Nanobody design against phosphoribosyl-ATP pyrophosphatase

Target, bacterial phosphoribosyl-ATP pyrophosphatase: MPENDIFKKLFAVLESRKSAEPSSSYVASLYANGTEKINSKITEEASEVCEAAMETDKKHLVHEICDLIFHTLVLAEHREITLSEIEAELARRFGTSGIEEKVSRPVKKDAAHKENKENNNAS

Starting nanobody, numbered sequentially along its chain: QWQLVESGGGLVQAGGSLRLSCTASGFTVSSYNMGWYRQTAGNEREWVAFIQDDGSTNYADSVKGRFTISRDNAKNTVYLQMNSLKPEDTAVYYCATVEIRNKFSNDVKYYWGQGTPVTVSS

The two are predicted to dock like this:
């Protein structure tokens, strides 16, 4: 079933590019130039998604969404974040982890569980 | 018609310096990724240095710290400054445009110059 998982295939490609020459691999050039370059591509692609969303060409919007996804996954691979880690975080948000089986221990700070450091900056 | 013309090659003693030039016509160098490559008899071309359209640069390990790629957009020219030259730097040096045709693969299209020979003697 997961054998046709396109994200698994994509991660394998991204990993293989860590040893490729920057002049012959787009992804290798991103790795060689580092996090700032990858971040700039993410920002650029996010802008292009928003612009495409104001147009009627759905095919163009899908293209830009895929470019944004692609570059965020390049960042993840560059910082050694695995597909399994991303999947685990998404699953946690759906409540499909082992927490569902559980018996919650009484914690003095149930609010602390929900109090996850809301002090991040929105952008 | 696109054209790339390398110049500046020649004979130089080990430890010396040389600057190669690659002048383009028919297109604007700052709109493309550009690279320097070198080739010795009987071997495949070896990547040396790369400059992207946004100005980012990368180098092969064998030349890092000794070679610098740059460009002058007003002259439509890419340069390779070669310092601390060694006999193993002896090769024909080629300039090329480098078009990566697929972000997922190593599918690259090159447009090559004619090459300029460099000989480093001891």
């Amino acid at each position: 079933m997961p054998e046709n998982d396109i994200f698994k295939k994509l991660f394998a490609v991204l990993e293989s590019r860590k040893s490729a020459e920057p002049s012959s691999s787009y992804v290798a050039s991103l790795y060689a130039n580092g996090t700032e370059k990858i971040n700039s591509k993410i920002t650029e692609e996010a802008s292009e998604v928003c612009e495409a969303a104001m147009e009627t060409d759905k095919k163009h919007l899908v293209h830009e969404i895929c470019d944004l996804i692609f570059h965020t996954l390049v960042l993840a691979e560059h910082r050694e974040i695995t597909l399994s880690e991303i999947e685990a975080e998404l699953a946690r948000r759906f409540g499909t982890s082992g927490i569902e089986e559980k018996v919650s221990r009484p914690v003095k700070k149930d609010a602390a569980h929900k109090e996850n450091k809301e002090n991040n900056n929105a952008s | 018609q696109w054209q790339l013309v390398e110049s500046g090659g020649g004979l130089v003693q080990a430890g010396g310096s040389l600057r190669l030039s690659c002048t383009a016509s028919g297109f604007t160098v700052s709109s493309y990724n550009m690279g320097w490559y070198r080739q010795t008899a009987g071997n495949e071309r070896e990547w040396v240095a790369f400059i992207q359209d946004d100005g980012s640069t990368n180098y092969a390990d064998s030349v890092k710290g000794r070679f610098t790629i740059s460009r002058d957009n007003a002259k439509n020219t890419v340069y390779l400054q070669m310092n601390s030259l060694k006999p193993e730097d002896t090769a024909v040096y080629y300039c090329a445009t480098v078009e990566i045709r697929n972000k997922f693969s190593n599918d690259v299209k090159y447009y090559w110059g004619q090459g300029t020979p460099v000989t480093v003697s001891s």

All structures and outcomes here were computed predictions, and none was confirmed by experiment.

1. With V108A, in the binder's CDR3, the variant ranked better than the starting design and became the incumbent. Valine had rested against target S24, and alanine kept that contact, while neighbouring binder D107 gained a hydrogen bond from its backbone to that of S24. The smaller side chain probably let the two loops settle close enough for their main chains to pair.

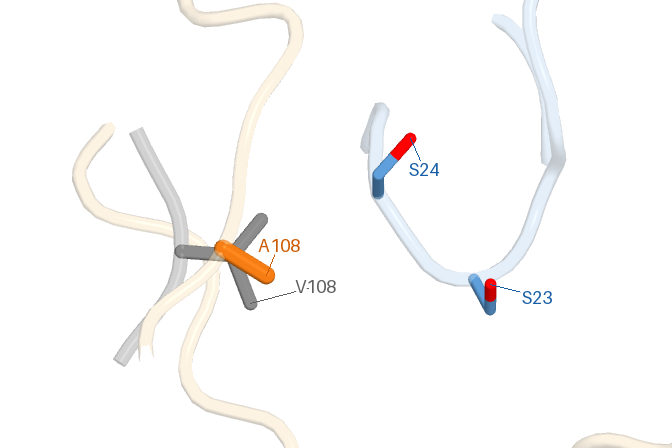
V108A beside target S23 and S24, with the old side chain in gray, the new one in orange and the target's residues in blue. Only one of the repeated predictions is pictured each time, with dashes for its possible hydrogen bonds; the text goes by what most predictions agree on, which may be fewer bonds.

2. F104R, also in CDR3, made predicted affinity fall sharply. Phenylalanine had lain against L10 and F70 on the target's helices, with its backbone hydrogen-bonded to target R17. The arginine variant could not be placed reliably on the target. A flexible, charged side chain was presumably a poor substitute for an aromatic ring on this nonpolar patch, and F104 stayed.

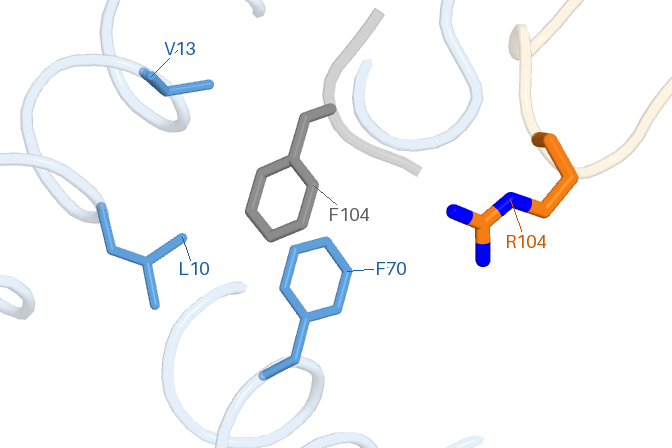
F104R, laid onto the earlier design's pose, with target L10, V13 and F70.

3. D54E lengthened an acidic side chain in CDR2 and left predicted affinity about level. Glutamate preserved the salt bridge that aspartate had made with target K37, although binder S56 lost its hydrogen bond to the same lysine. Either acid could evidently reach the positive charge, and the extra methylene offered no advantage. The incumbent kept D54.

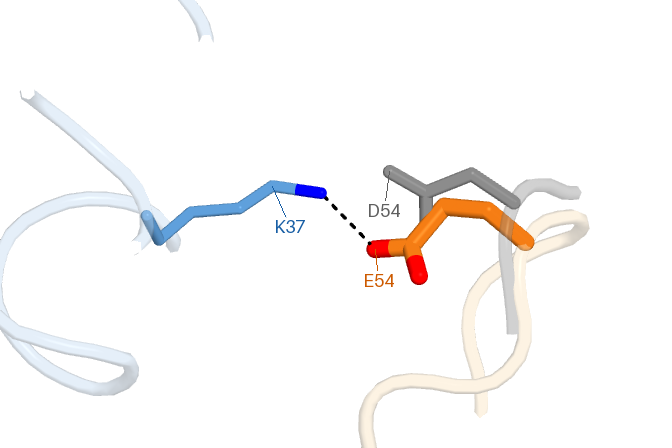
D54E shown with target K37.

4. After F104Y added a hydroxyl to the CDR3 ring, the variant was predicted to bind worse and was set aside. Tyrosine still met target L10 and F70, but its backbone no longer bonded to target R17, and the main-chain bond between binder D107 and target S24 also disappeared. In this version of the loop, accommodating the hydroxyl seemed to pull the backbone out of position.

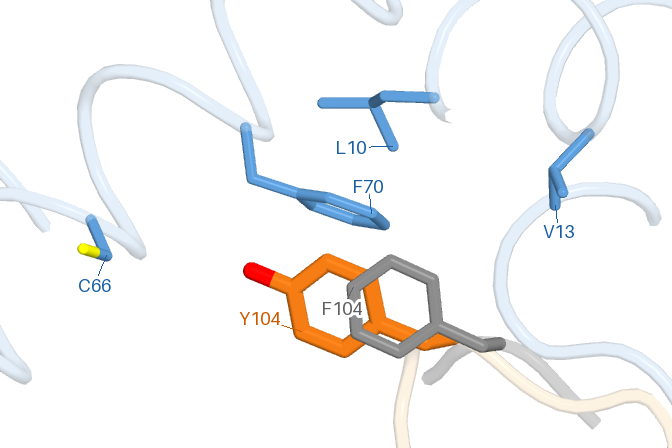
F104Y among target L10, V13, C66 and F70.

5. The CDR3 mutation I100T ranked about the same as the incumbent and was not adopted. Isoleucine had spanned target S24, S25 and Y26, where a loop runs into a helix, whereas the smaller, more polar threonine reached only S24. Giving up that packing at so little cost suggested that isoleucine had contributed little there.

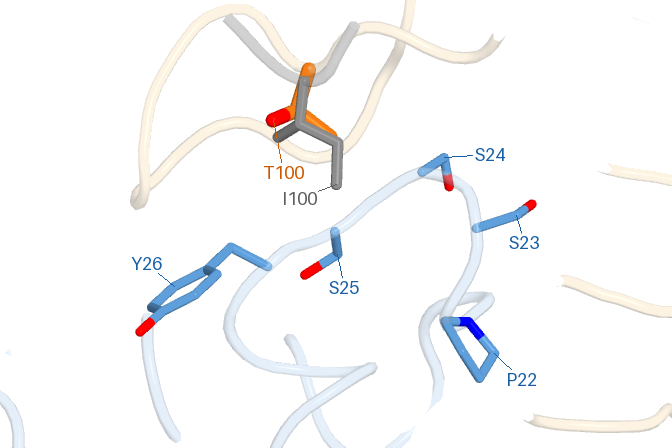
I100T alongside target P22, S23, S24, S25 and Y26.

6. Q52E placed another acid in CDR2, with no appreciable change in predicted affinity. Glutamine had only grazed target S29 and N33, while glutamate formed a hydrogen bond to N33. The new bond may have done no more than repay the cost of drawing a charged group partly out of water. Q52 was retained.

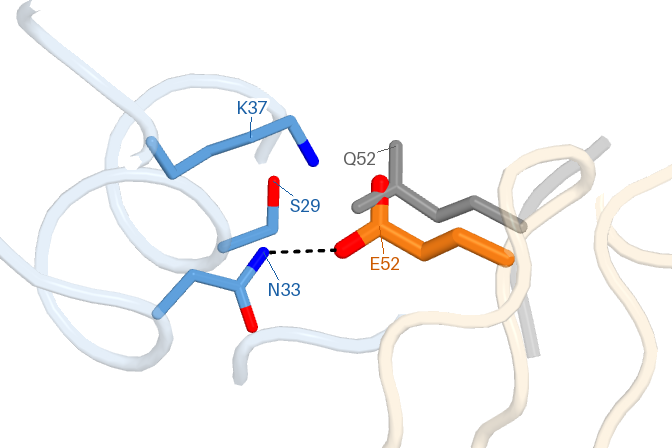
Q52E near target S29, N33 and K37.

7. V98Y, near the start of CDR3, ranked far worse. Valine had made only glancing contact with target S23, and with tyrosine the prediction gave no dependable arrangement of the complex. The much larger ring may have crowded the target loop or the binder's own side chains, so light contact had not necessarily meant spare room. The mutation was dropped.

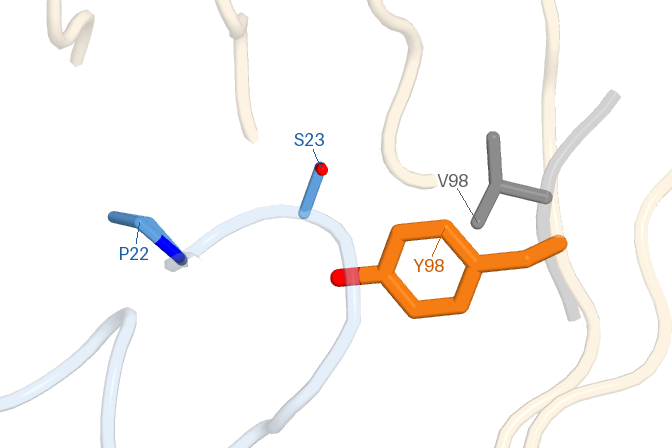
V98Y next to target P22 and S23.

8. When K103N shortened and neutralized a CDR3 side chain, predicted affinity decreased steeply. Lysine had done two jobs, lying along target Y26, F70 and H71 and forming a salt bridge with target D67. The variant had no trustworthy binding geometry, plausibly because asparagine supplied neither the long hydrocarbon stem that suited those rings nor the charge that suited the acid. The incumbent stood.

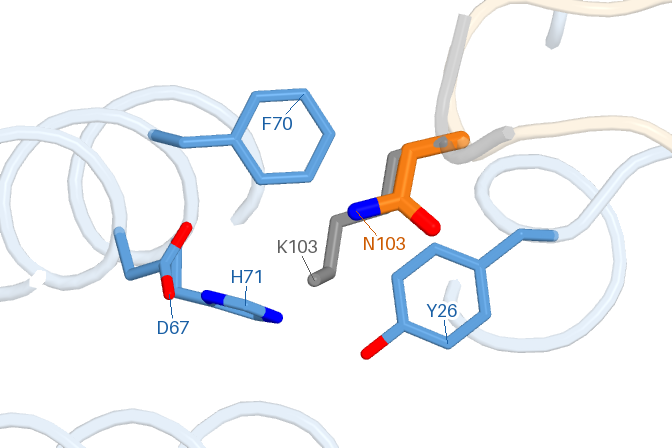
K103N with target Y26, D67, F70 and H71.

9. D107L, a change from acidic to nonpolar in CDR3, was predicted to bind worse and was not kept. Aspartate had engaged target S24 through a bond between their backbones, which leucine could in principle also make, yet the variant's placement became uncertain. The contacts did not explain this, though a bulkier, hydrophobic side chain might have altered the loop's preferred shape.

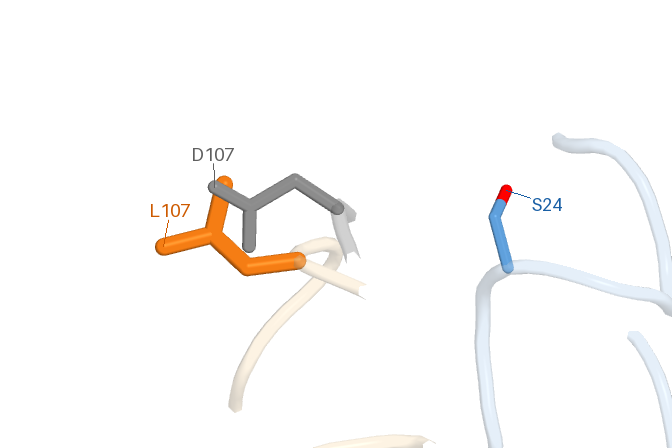
D107L beside target S24.

10. With K103S in CDR3, predicted affinity fell. Serine merely brushed target V27 and F70, giving up the lysine's salt bridge to target D67 and its packing against the surrounding rings. As with asparagine, lost reach and charge were the likely causes, although the contacts did not show why serine cost less. K103 remained in place.

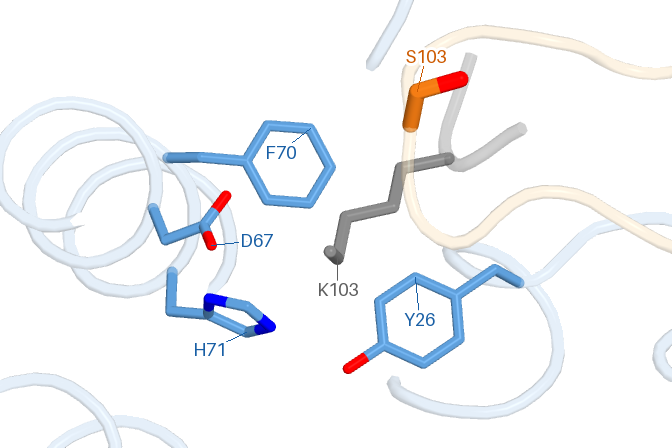
K103S shown with target Y26, D67, F70 and H71.

11. F104S replaced the CDR3 ring with a small polar group, and the variant ranked far worse. No credible complex emerged to compare with the phenylalanine's contacts at target L10, F70 and R17. Taken with the arginine result, this suggested that the patch needed a broad nonpolar face, which neither a short nor a long polar residue could provide. The variant was discarded.

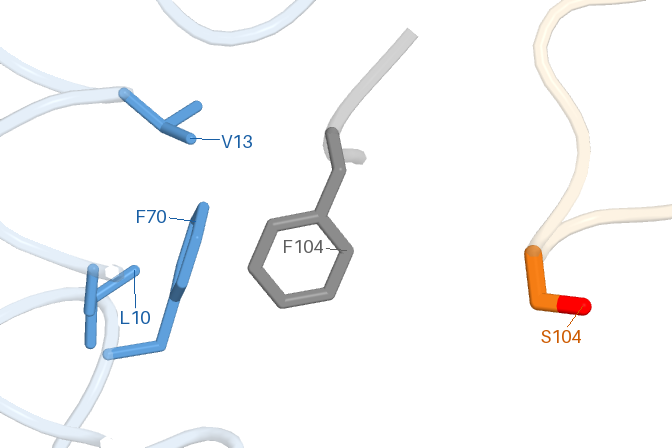
F104S, superimposed on the earlier design's pose, with target L10, V13 and F70.

12. In CDR2, F50Q brought a large decrease in predicted affinity. Phenylalanine had covered target P22 and S23, and the glutamine variant found no well-defined position on the target. Aromatic faces often pack favorably against proline rings, and a flexible amide probably could not give this target loop the same support. F50 was kept.

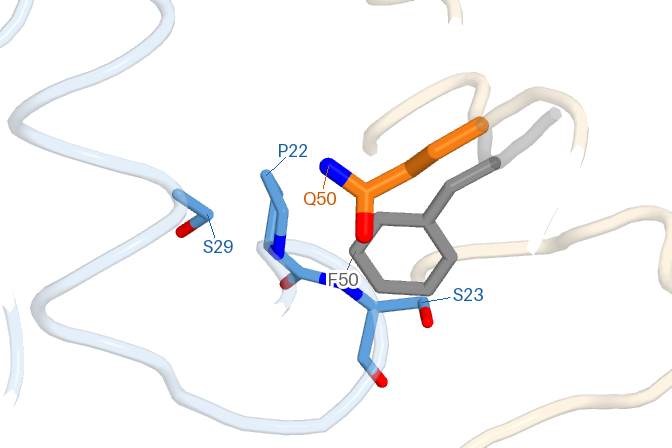
F50Q near target P22, S23 and S29.

13. F104Y and D107G were made together in CDR3, and predicted affinity rose, so both joined V108A in the incumbent. Tyrosine sat against target L10 and F70 and this time preserved the backbone bond to target R17. Glycine maintained the main-chain pairing with target S24, and binder N106 gained a hydrogen bond to that serine. Since F104Y alone had ranked worse, glycine's backbone freedom may have let the loop accommodate tyrosine. D107G was never tested alone, however, so whether tyrosine added anything remained unknown.

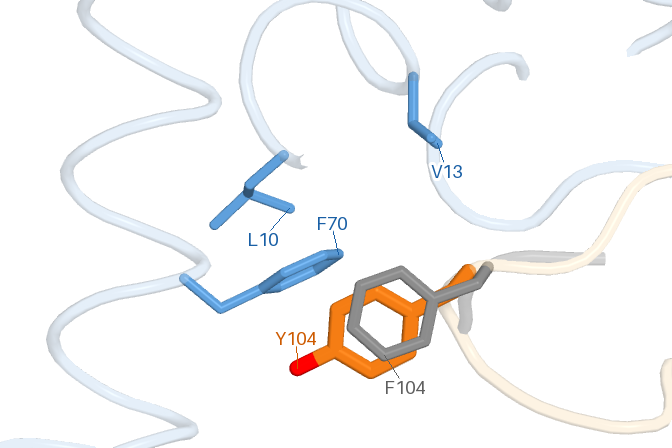
F104Y with target L10, V13 and F70.

14. Pairing Q52E in CDR2 with G107E in CDR3 gave a variant predicted to bind far worse, and neither mutation was carried forward. Binder residue 52 switched its hydrogen bond from target S29 to N33. E107 had no stable contact with the target, and the bonds from binder positions 106 and 107 to target S24 both vanished, although binder I100 gained contact with target Y26. Q52E had been neutral in an earlier background, which made losing glycine the likelier cause without proving it.

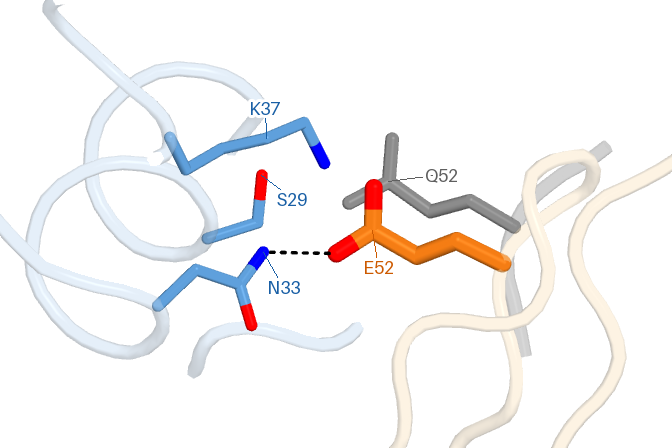
Q52E alongside target S29, N33 and K37.

15. The CDR3 pair K103Q and S105L ranked far worse, leaving the incumbent unchanged. Glutamine still lay against target Y26 and F70, but it lost H71 and replaced the salt bridge to D67 with a hydrogen bond. Binder S105 had skimmed target R17, S24 and S25, whereas leucine skimmed only R17. Binder N106 also lost its packing against R17, while binder I100 picked up target S23 and Y26. A penalty for removing the charge would fit the other mutations at 103, but the two effects could not be separated.

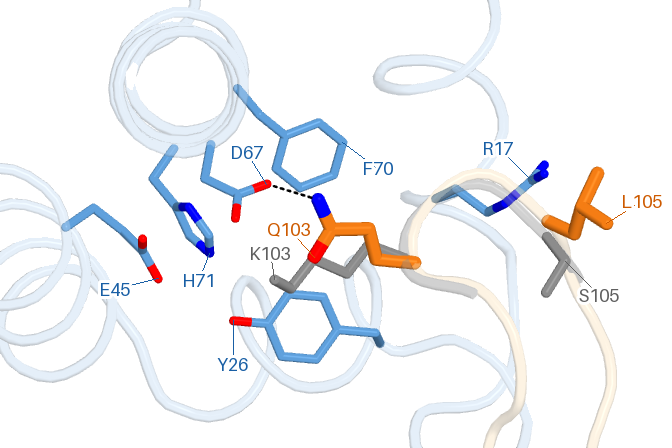
K103Q and S105L among target R17, Y26, E45, D67, F70 and H71.

16. With D54E in CDR2 and S105Y in CDR3, predicted affinity fell a long way, and the pair was dropped. The salt bridge to target K37 survived, and tyrosine, like serine, stayed at the fringe of target R17, S24 and S25. Binder Q52 lost its hydrogen bond to target S29, and binder I100 gained contact with target Y26. These modest shifts did not account for so large a fall. D54E had earlier been neutral alone, so bulk at 105 was the more likely, though unproven, cause.

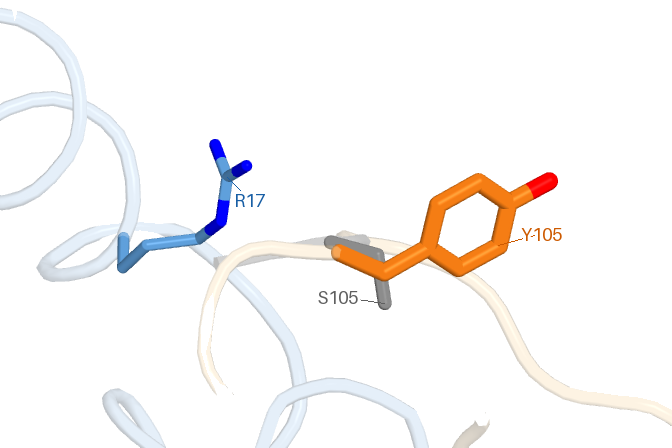
S105Y next to target R17.

17. I100W put a large aromatic side chain in CDR3, and predicted affinity increased, making this variant the incumbent. Isoleucine had contacted target S24 and S25. Tryptophan kept both, extended to Y26 and S29, and hydrogen-bonded to the backbone of target P22. Binder V98 also settled against target S23, while binder Q52 lost its bond to S29 and binder A108 its contact with S24. The indole's broad face and NH donor apparently suited this junction of loop and helix well enough to outweigh those losses.

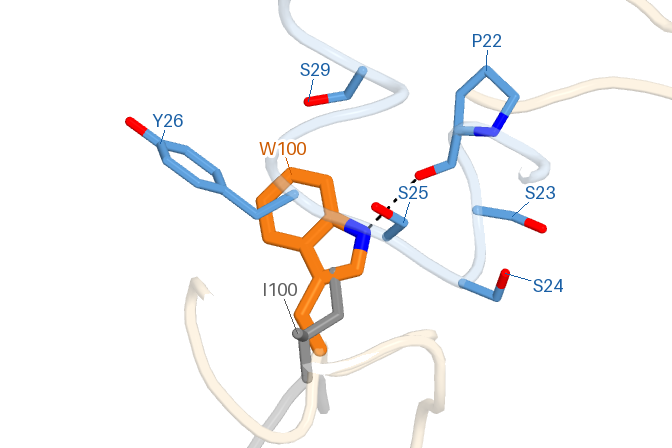
I100W with target P22, S23, S24, S25, Y26 and S29.

The best design overall carried I100W, F104Y, D107G and V108A, all in CDR3. It ranked far better than the starting nanobody, and its interface was predicted with moderate confidence.

Final design: QWQLVESGGGLVQAGGSLRLSCTASGFTVSSYNMGWYRQTAGNEREWVAFIQDDGSTNYADSVKGRFTISRDNAKNTVYLQMNSLKPEDTAVYYCATVEWRNKYSNGAKYYWGQGTPVTVSS

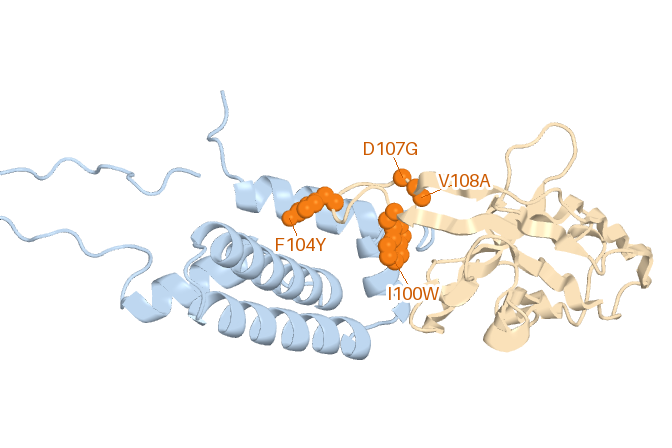
The whole final complex, with the target in pale blue, the binder in pale orange and the side chains that differ from the start as orange spheres.

The predictions favored a binder that enclosed the target loop from E21 to S25 with aromatic side chains. Binder F50 and framework W47 lay against target P22 and S23, framework Y37 hydrogen-bonded to S23, and W100 reached from the loop onto the adjoining helix. Y37 and W47 were never mutated, so their importance rested on modelled contacts alone. Small binder residues were favored beside target S24, namely alanine at 108 and, in combination with Y104, glycine at 107, probably because they helped the backbones pair.

On the target's helices, the predictions favored a long, positive side chain at binder 103, where lysine lay along target Y26 and F70 and paired with D67. They also favored an aromatic ring at binder 104 against target L10 and F70, either phenylalanine or, when accompanied by G107, tyrosine. The polar edge was more tolerant of single changes: either acid at binder 54 paired with target K37, and either glutamine or glutamate served at binder 52.

The predictions argued against replacing the rings at binder 50 or 104 with polar or charged chains, shortening and neutralizing K103, and putting tyrosine at 98 or leucine at 107. Glutamate at 107 and large residues at 105 also looked worth avoiding, on the weaker evidence of paired mutations.